Student: The target is a bacterial DUF4280 domain-containing protein. Its site mixes greasy side chains with polar loops and lysines, so how can a helical minibinder cover the grease while satisfying the polar groups?
The target sequence is: MANYLTTTSTILCPHGGRANLLTSNTKVFANGSPILLASDIHTVIGCPFTLPNGKPSPCIRIEWSAGSTQTSANSRAPLLKNSIGKCYNAENAIQGVAIIANSQMKASAL
The starting binder is: SRADIINVIKFNAENARSAVKDDELDHAENLARGVIEIVNPKDVGKLERKLLKTLKKIKKLVKKAKKTKSKKKRKKIAKKILKLIKKVFKILNQ

Here is the predicted structure of the unmutated complex.
């Protein structure tokens, strides 16, 4: 079974901000929801991160790496559970790795 | 800057530590893979090479733990991973 990410997935920045999962794909569905594409840029809402000096540095977007799959000019590759999202602030500084949550990844064991 | 990247790696290593403690191995694997991508292989200095070697060991052990059904054996692998994460912090604090 393919591990496609869809508009119903939960994707967070490393600081707990939530990604807005818009997709440019109108044709391909998994479990009744449209799948996400690696070429889509997902904005992050609600990231509270500040630097140690108190300066705000919130994540505002996720850009997806080609990851372990063959990198190509094909920007329509589907996002998968093993995809790597890099979170950036407004100054294009990397903030960390996006968190792809599911029922097993939820912090319910905390 | 280099200090900013070190802080990013530290924060994500803390997230990886928490994921390993919570037996969230898919998450821990994605964090290890993502941090490896953040370490710049094109400008590899001595610190970055030592860090990358340690991160690759963590990735390998997380993958092994995902294949391990025994809870006791997974905890043993998790202890090894946590020691390697501690080594990551030691490297970053040099």
């Amino acid at each position: 079974m393919a591990n496609y990410l869809t508009t119903t997935s939960t994707i967070l920045c490393p600081h707990g901000g939530r990604a807005n999962l818009l997709t440019s794909n109108t044709k391909v569905f998994a479990n009744g929801s449209p799948i996400l594409l690696a070429s889509d840029i997902h904005t992050v809402i609600g990231c509270p991160f500040t630097l140690p000096n108190g300066k705000p540095s919130p994540c505002i977007r996720i850009e997806w790496s080609a990851g372990s799959t063959q990198t190509s000019a094909n920007s329509r590759a589907p996002l998968l559970k093993n995809s790597i999202g890099k979170c950036y602030n407004a100054e294009n500084a990397i903030q960390g790795v996006a968190i792809i949550a599911n029922s097993q990844m939820k912090a319910s064991a905390l | 800057s280099r200090a900013d990247i070190i802080n990013v790696i530290k924060f994500n290593a803390e997230n990886a530590r928490s994921a390993v403690k919570d037996d969230e191995l898919d998450h821990a694997e994605n964090l290890a893979r993502g941090v490896i991508e953040i370490v710049n292989p094109k400008d590899v200095g001595k610190l970055e090479r030592k860090l990358l070697k340690t991160l690759k060991k963590i990735k390998k052990l997380v993958k092994k733990a995902k294949k391990t059904k025994s809870k006791k054996k997974r905890k043993k692998i998790a202890k090894k991973i946590l020691k390697l994460i501690k080594k990551v912090f030691k490297i970053l604090n040099q």

Tutor: Burying nonpolar surface is generally favorable, but buried polar groups need partners. All the structures and binding effects we discuss are computed, not measured.

The binder starts with two helices against the site. On the first, V8 meets target Q95, F11 meets target P14 and H15, and N12 hydrogen-bonds to the target's V97 backbone. The second runs from H27, beside target I99, to I38, beside target I94. Mutations are always in the binder, and each candidate is compared with the baseline, the best design so far.

Student: What does L31V/G34W do?

Tutor: It ranks lower. In the baseline's second helix, L31 rests on target V97, while G34 grazes target I84 and V97. The candidate has no reliable pose. Tryptophan may not fit where glycine sits, but the shortened L31 could also contribute.

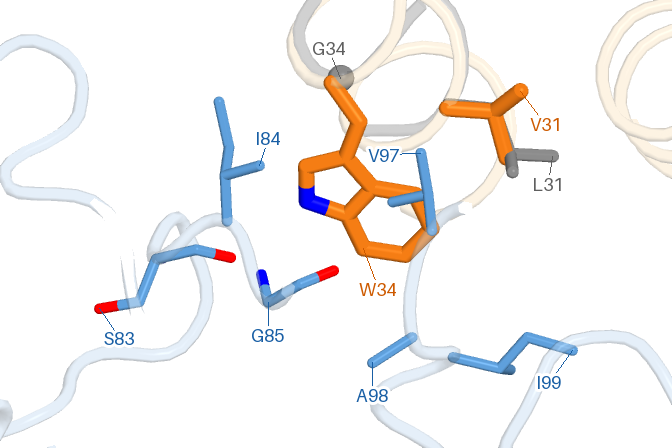
L31V/G34W is overlaid on the earlier pose near target I84 and V97, with old side chains gray, new ones orange and target residues blue. Throughout, dashed lines are the polar contacts of just the one model drawn; the text goes by what most predictions agree on, which may be fewer bonds.

Student: And R33N?

Tutor: That is expected to be a weaker binder. R33, on the second helix, hydrogen-bonds to the target's N82 backbone and lies against N82 and I84. With asparagine, no dependable pose emerges, perhaps because it lacks arginine's reach.

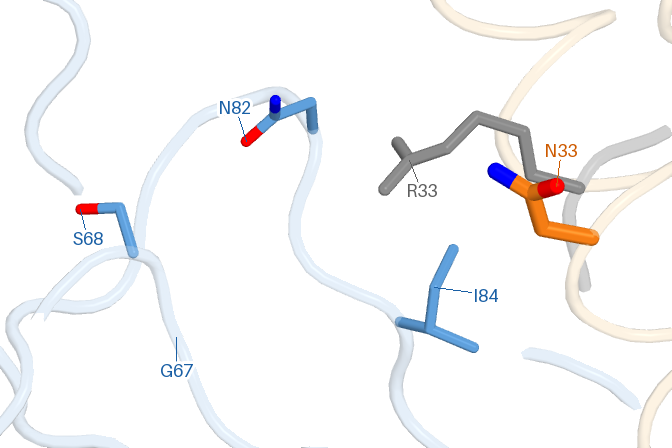
R33N is shown with target N82 and I84.

Student: What about H27Q?

Tutor: It ranks higher and becomes the baseline. Histidine touches target I99 and M105, whereas glutamine keeps only I99. Binder E24 also leaves M105, and F11 trades target P14 for F49. These contacts don't clearly explain the gain, though a flexible amide may fit this loop more easily than a ring.

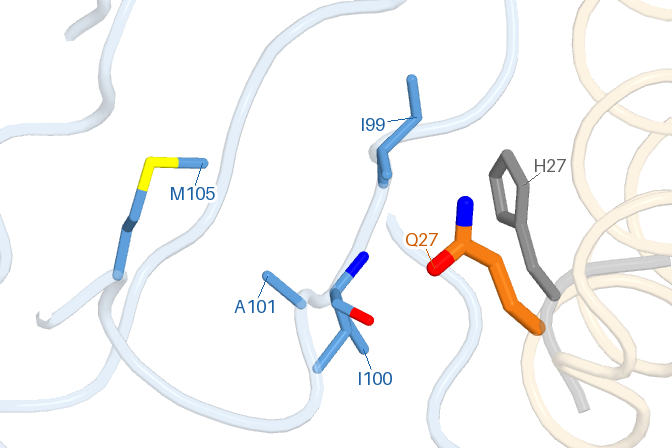
H27Q is shown with target I99 and M105.

Student: How does G34L fare?

Tutor: It is expected to hurt badly. Glycine lies just within reach of target I84 and V97, and leucine leaves the binder without a credible pose. Together with the tryptophan candidate, this suggests the helix passes too close for a bulky side chain.

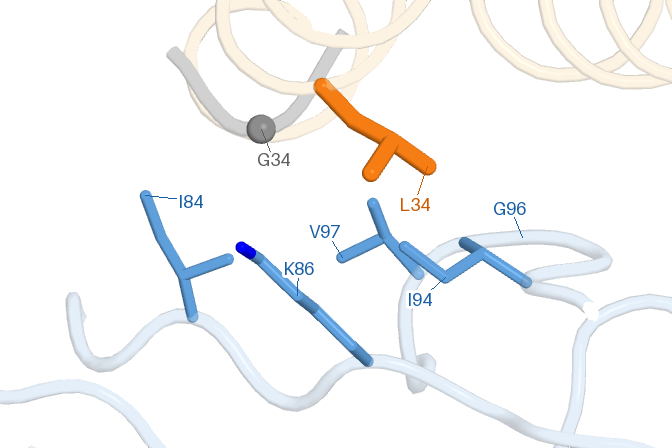
G34L is shown with target I84 and V97.

Student: What happens with N30Q?

Tutor: The ranking is essentially unchanged, so N30 stays. This second-helix asparagine bonds to the target's K81 backbone and touches N82 and I84. The longer glutamine instead bonds to the backbone of target S83 and A98 and touches I100, while binder Q27 gains a bond to the I100 backbone. One arrangement apparently substitutes for the other.

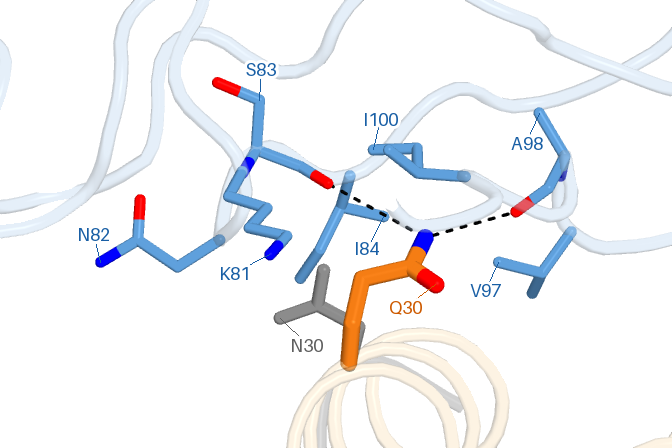
N30Q is shown with target K81, S83, A98 and I100.

Student: And E24Y/E37M?

Tutor: It ranks about level, and neither mutation is kept. Loop residue E24 bonds to target N102, whereas tyrosine only brushes M105. E37, on the second helix, gives up a hydrogen bond to target S65 and a salt bridge with K86, and methionine leans on I84 instead. Binder F11 also regains target P14. Nonpolar contact may offset the lost polar bonds.

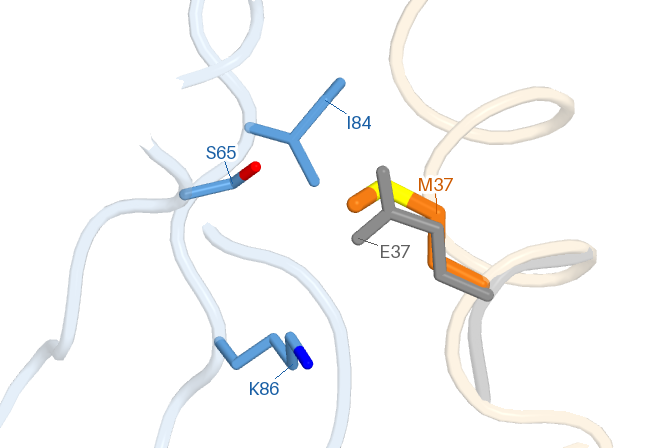
E37M is shown with target S65, I84 and K86.

Student: What does N30W do?

Tutor: It ranks far lower. The amide that bonds to the target's K81 backbone is gone, and no convincing pose remains. Since glutamine is tolerated, the position seems to accept extra length but not a broad, rigid ring.

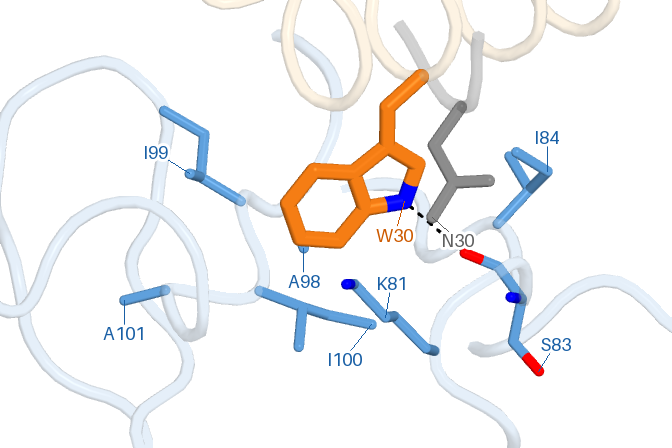
N30W is shown with target K81, S83 and I84.

Student: What about F11Y/N12Y, on the first helix?

Tutor: Expect a much weaker binder. In the baseline, F11 lies against target H15 and F49, while N12 sits over target G96 and bonds to the V97 backbone. The candidate's placement is uncertain. Crowding at position 12 is plausible, but so is an awkward hydroxyl at 11.

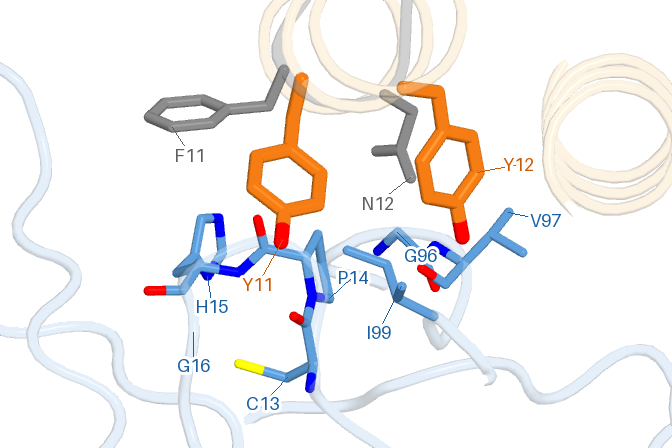
F11Y/N12Y is overlaid on the earlier pose near target H15, G96 and V97.

Student: How about Q27H/L31F?

Tutor: This ranks worse. The restored histidine still touches target I99 and adds a bond to the I100 backbone, while phenylalanine at 31 meets target I99 instead of V97. Histidine has already ranked below glutamine, so we cannot simply blame the phenylalanine.

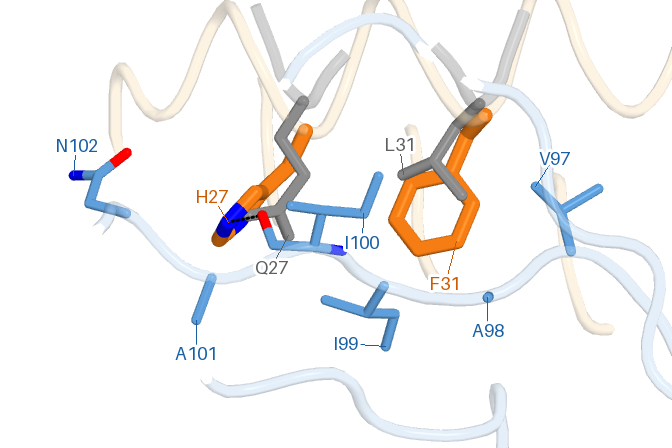
Q27H/L31F is shown with target V97, I99 and I100.

Student: And R33L/I38T?

Tutor: The pair is expected to hurt considerably, and no trustworthy pose is found. Leucine cannot make R33's bond to the target's N82 backbone. Threonine puts a smaller, polar group where I38 covers target I94 and G96. Either change could be responsible.

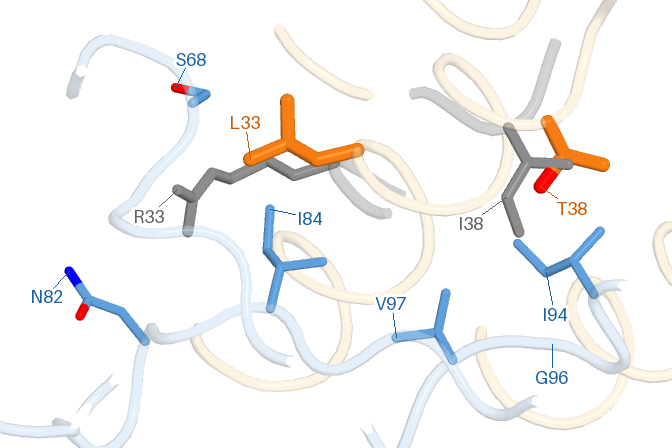
R33L/I38T is shown with target N82, I84, I94 and G96.

Student: What about Q27W/R33L?

Tutor: It ranks much worse. Tryptophan keeps glutamine's contact with target I99, and leucine keeps arginine's with I84, but the bond to the target's N82 backbone disappears. The binder shifts, N30 loses its bond to target K81, and E37 no longer lies against target K86. Nonpolar contact seems insufficient to hold the original position, though the mutations' effects cannot be separated.

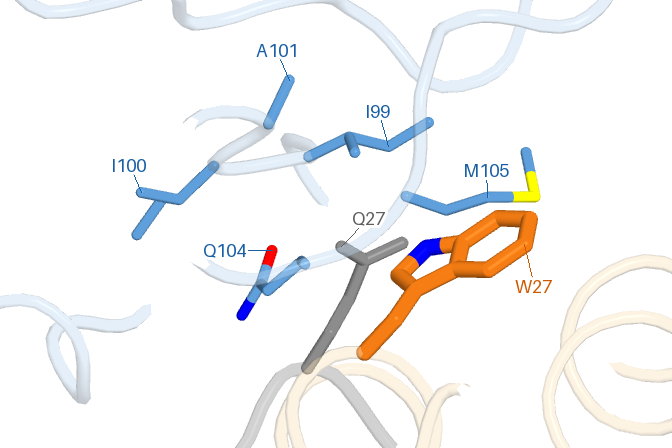
Q27W is shown with target I99, I100 and M105.

Student: What does I9L do?

Tutor: It is expected to be a stronger binder, and it joins H27Q in the baseline. Neither side chain at this first-helix position touches the target consistently, so contacts offer no explanation. Leucine generally suits helices better than isoleucine, which might steady the binder.

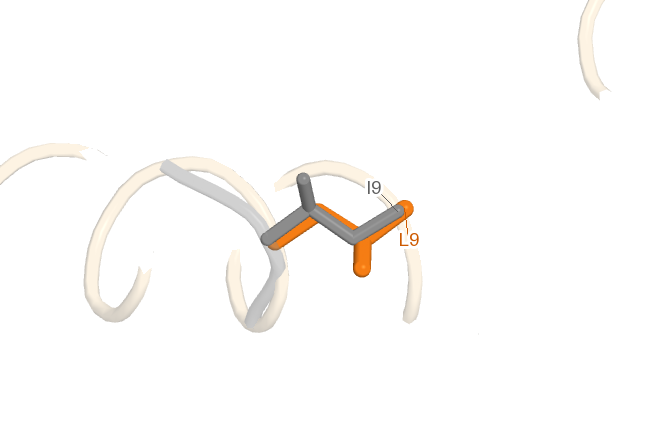
I9L is shown with no target residue close enough to draw.

Student: And A19K/K42Y?

Tutor: That ranks better, so both are carried forward. On the first helix, A19 makes no lasting target contact, while lysine just reaches target I99. Loop position 42 has no consistent contact before or after. Such a small visible change leaves both the cause and the credit unclear.

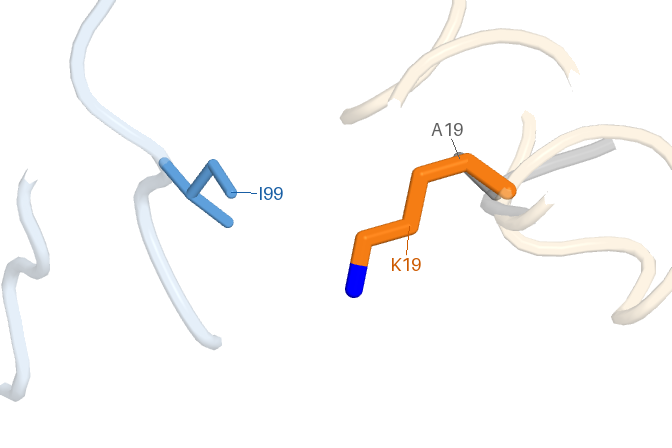
A19K is shown with target I99.

Student: What happens with Q27K?

Tutor: A far weaker binder is expected. In the current baseline, Q27 hydrogen-bonds to the target's I100 backbone. Lysine only skims I100 and A101, and binder N30 loses target I84. A neutral amide can both donate and accept hydrogen bonds, which probably suits this backbone better than a charged amine.

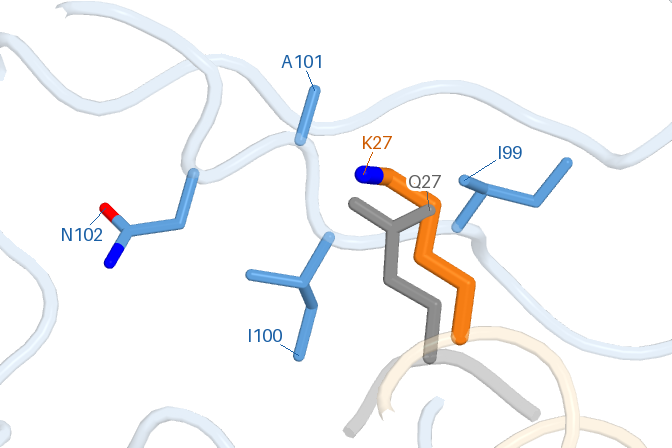
Q27K is shown with target I100 and A101.

Student: How does N15D fare?

Tutor: It ranks much lower. N15, on the first helix, bonds to the target's P14 backbone, whereas aspartate merely grazes I99. Binder F11 also loses target F49. Proline's backbone offers only an acceptor, so the likely problem is that aspartate, despite its similar shape, has no hydrogen to donate.

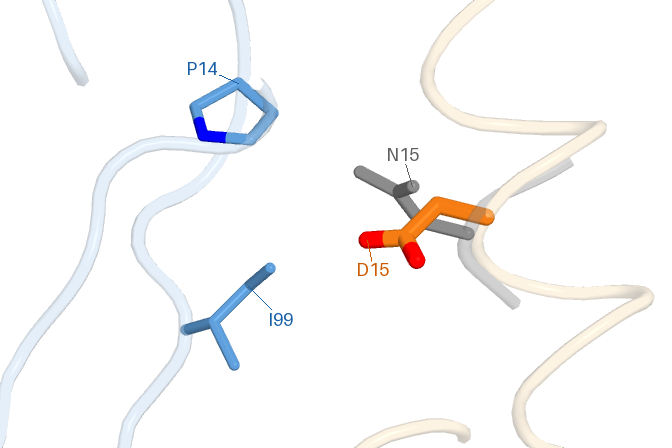
N15D is shown with target P14 and I99.

Student: What about N30S/L31V?

Tutor: It is expected to hurt. Serine loses N30's bond to the target's K81 backbone and only brushes S83, I84 and V97. Valine exchanges L31's firm contact with target V97 for glancing ones with V97 and I99. Both may be too short, though neither is tested alone.

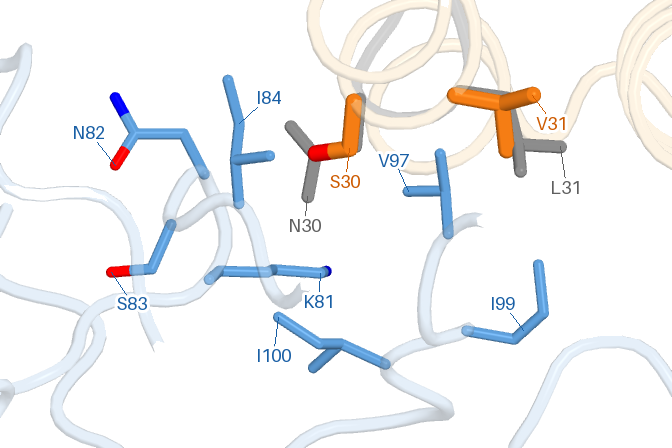
N30S/L31V is shown with target K81, I84 and V97.

Student: And R33Y?

Tutor: This candidate ranks lower. Tyrosine preserves the contact with target I84 but not arginine's bond to the N82 backbone, and binder N30 loses N82 as well. As with asparagine and leucine, the replacement seems unable to put a donor where arginine does.

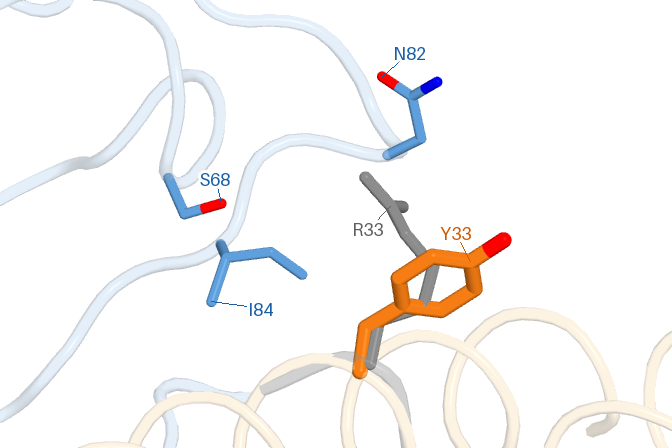
R33Y is shown with target N82 and I84.

Student: What does P41E do?

Tutor: It is expected to help, and it enters the baseline. Proline, at the end of the second helix, has no lasting target contact, while glutamate forms a salt bridge with target K86. Binder K19 now settles against target I99, and Y42 against I94. The charge pairing probably contributes, and removing proline may also let the helix end adjust.

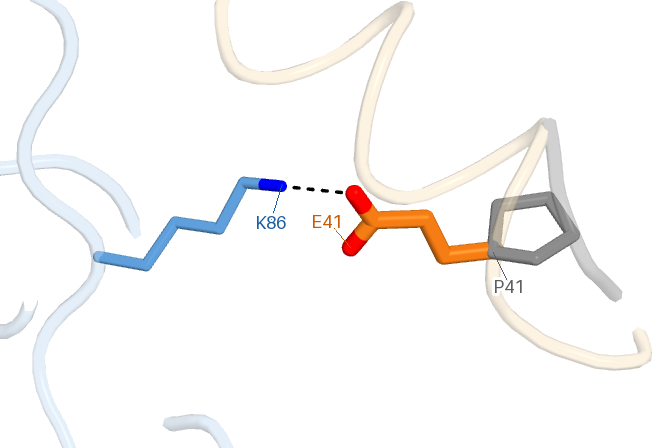
P41E is shown with target K86.

Student: How about N15Y/D26Q?

Tutor: It ranks far worse. Tyrosine lies against target P14 and I99 but lacks N15's backbone bond. On the second helix, D26 loses its salt bridge with target K81, and glutamine only skims K81 and N82. Binder L31 gains target I99, but K19 loses it, and N30 loses target I84. The added packing apparently cannot repay these losses, though either mutation could dominate.

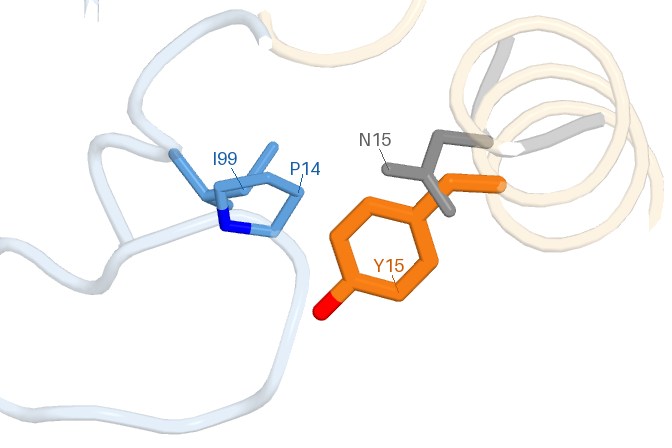
N15Y is shown with target P14 and I99.

Student: Which design comes out best overall?

Tutor: The one carrying I9L/A19K/H27Q/P41E/K42Y. It ranks far above the start, and its interface is predicted with confidence.
Its sequence is: SRADIINVLKFNAENARSKVKDDELDQAENLARGVIEIVNEYDVGKLERKLLKTLKKIKKLVKKAKKTKSKKKRKKIAKKILKLIKKVFKILNQ

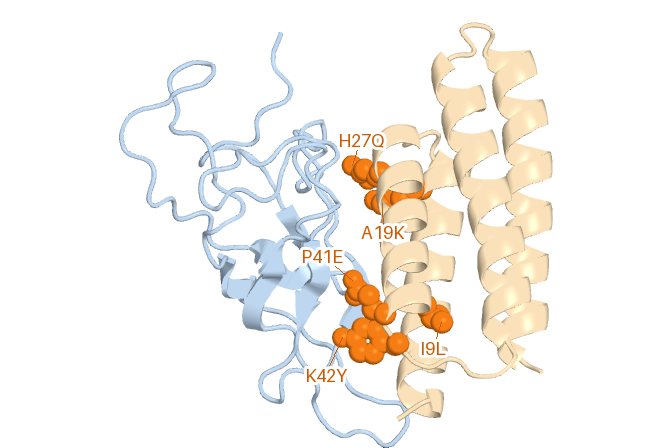
The final complex is shown with the target pale blue, the binder pale orange and side chains that differ from the start as orange spheres.

Student: So what does this target want from a binder?

Tutor: The predictions favor polar side chains that reach its exposed backbone: binder N15 to target P14, Q27 to I100, N30 to K81 and R33 to N82. Glutamine also serves at 30. N12 bonds to the backbone of target Q95 and V97, although its role is never isolated.

Around these bonds, the best model places nonpolar surface: binder V8 on target Q95, F11 on P14, H15 and F49, L31 on V97, K19 on I99, and I38 and Y42 on I94. Acids meet the target's lysines, with binder D26 at K81 and E37 and E41 at K86, though E37 appears replaceable. Leucine is favored at 9, away from the contacts.

The predictions argue against bulk at 34, a large ring at 30, lysine at 27, aspartate at 15, and trading arginine at 33 for side chains that lose its backbone bond.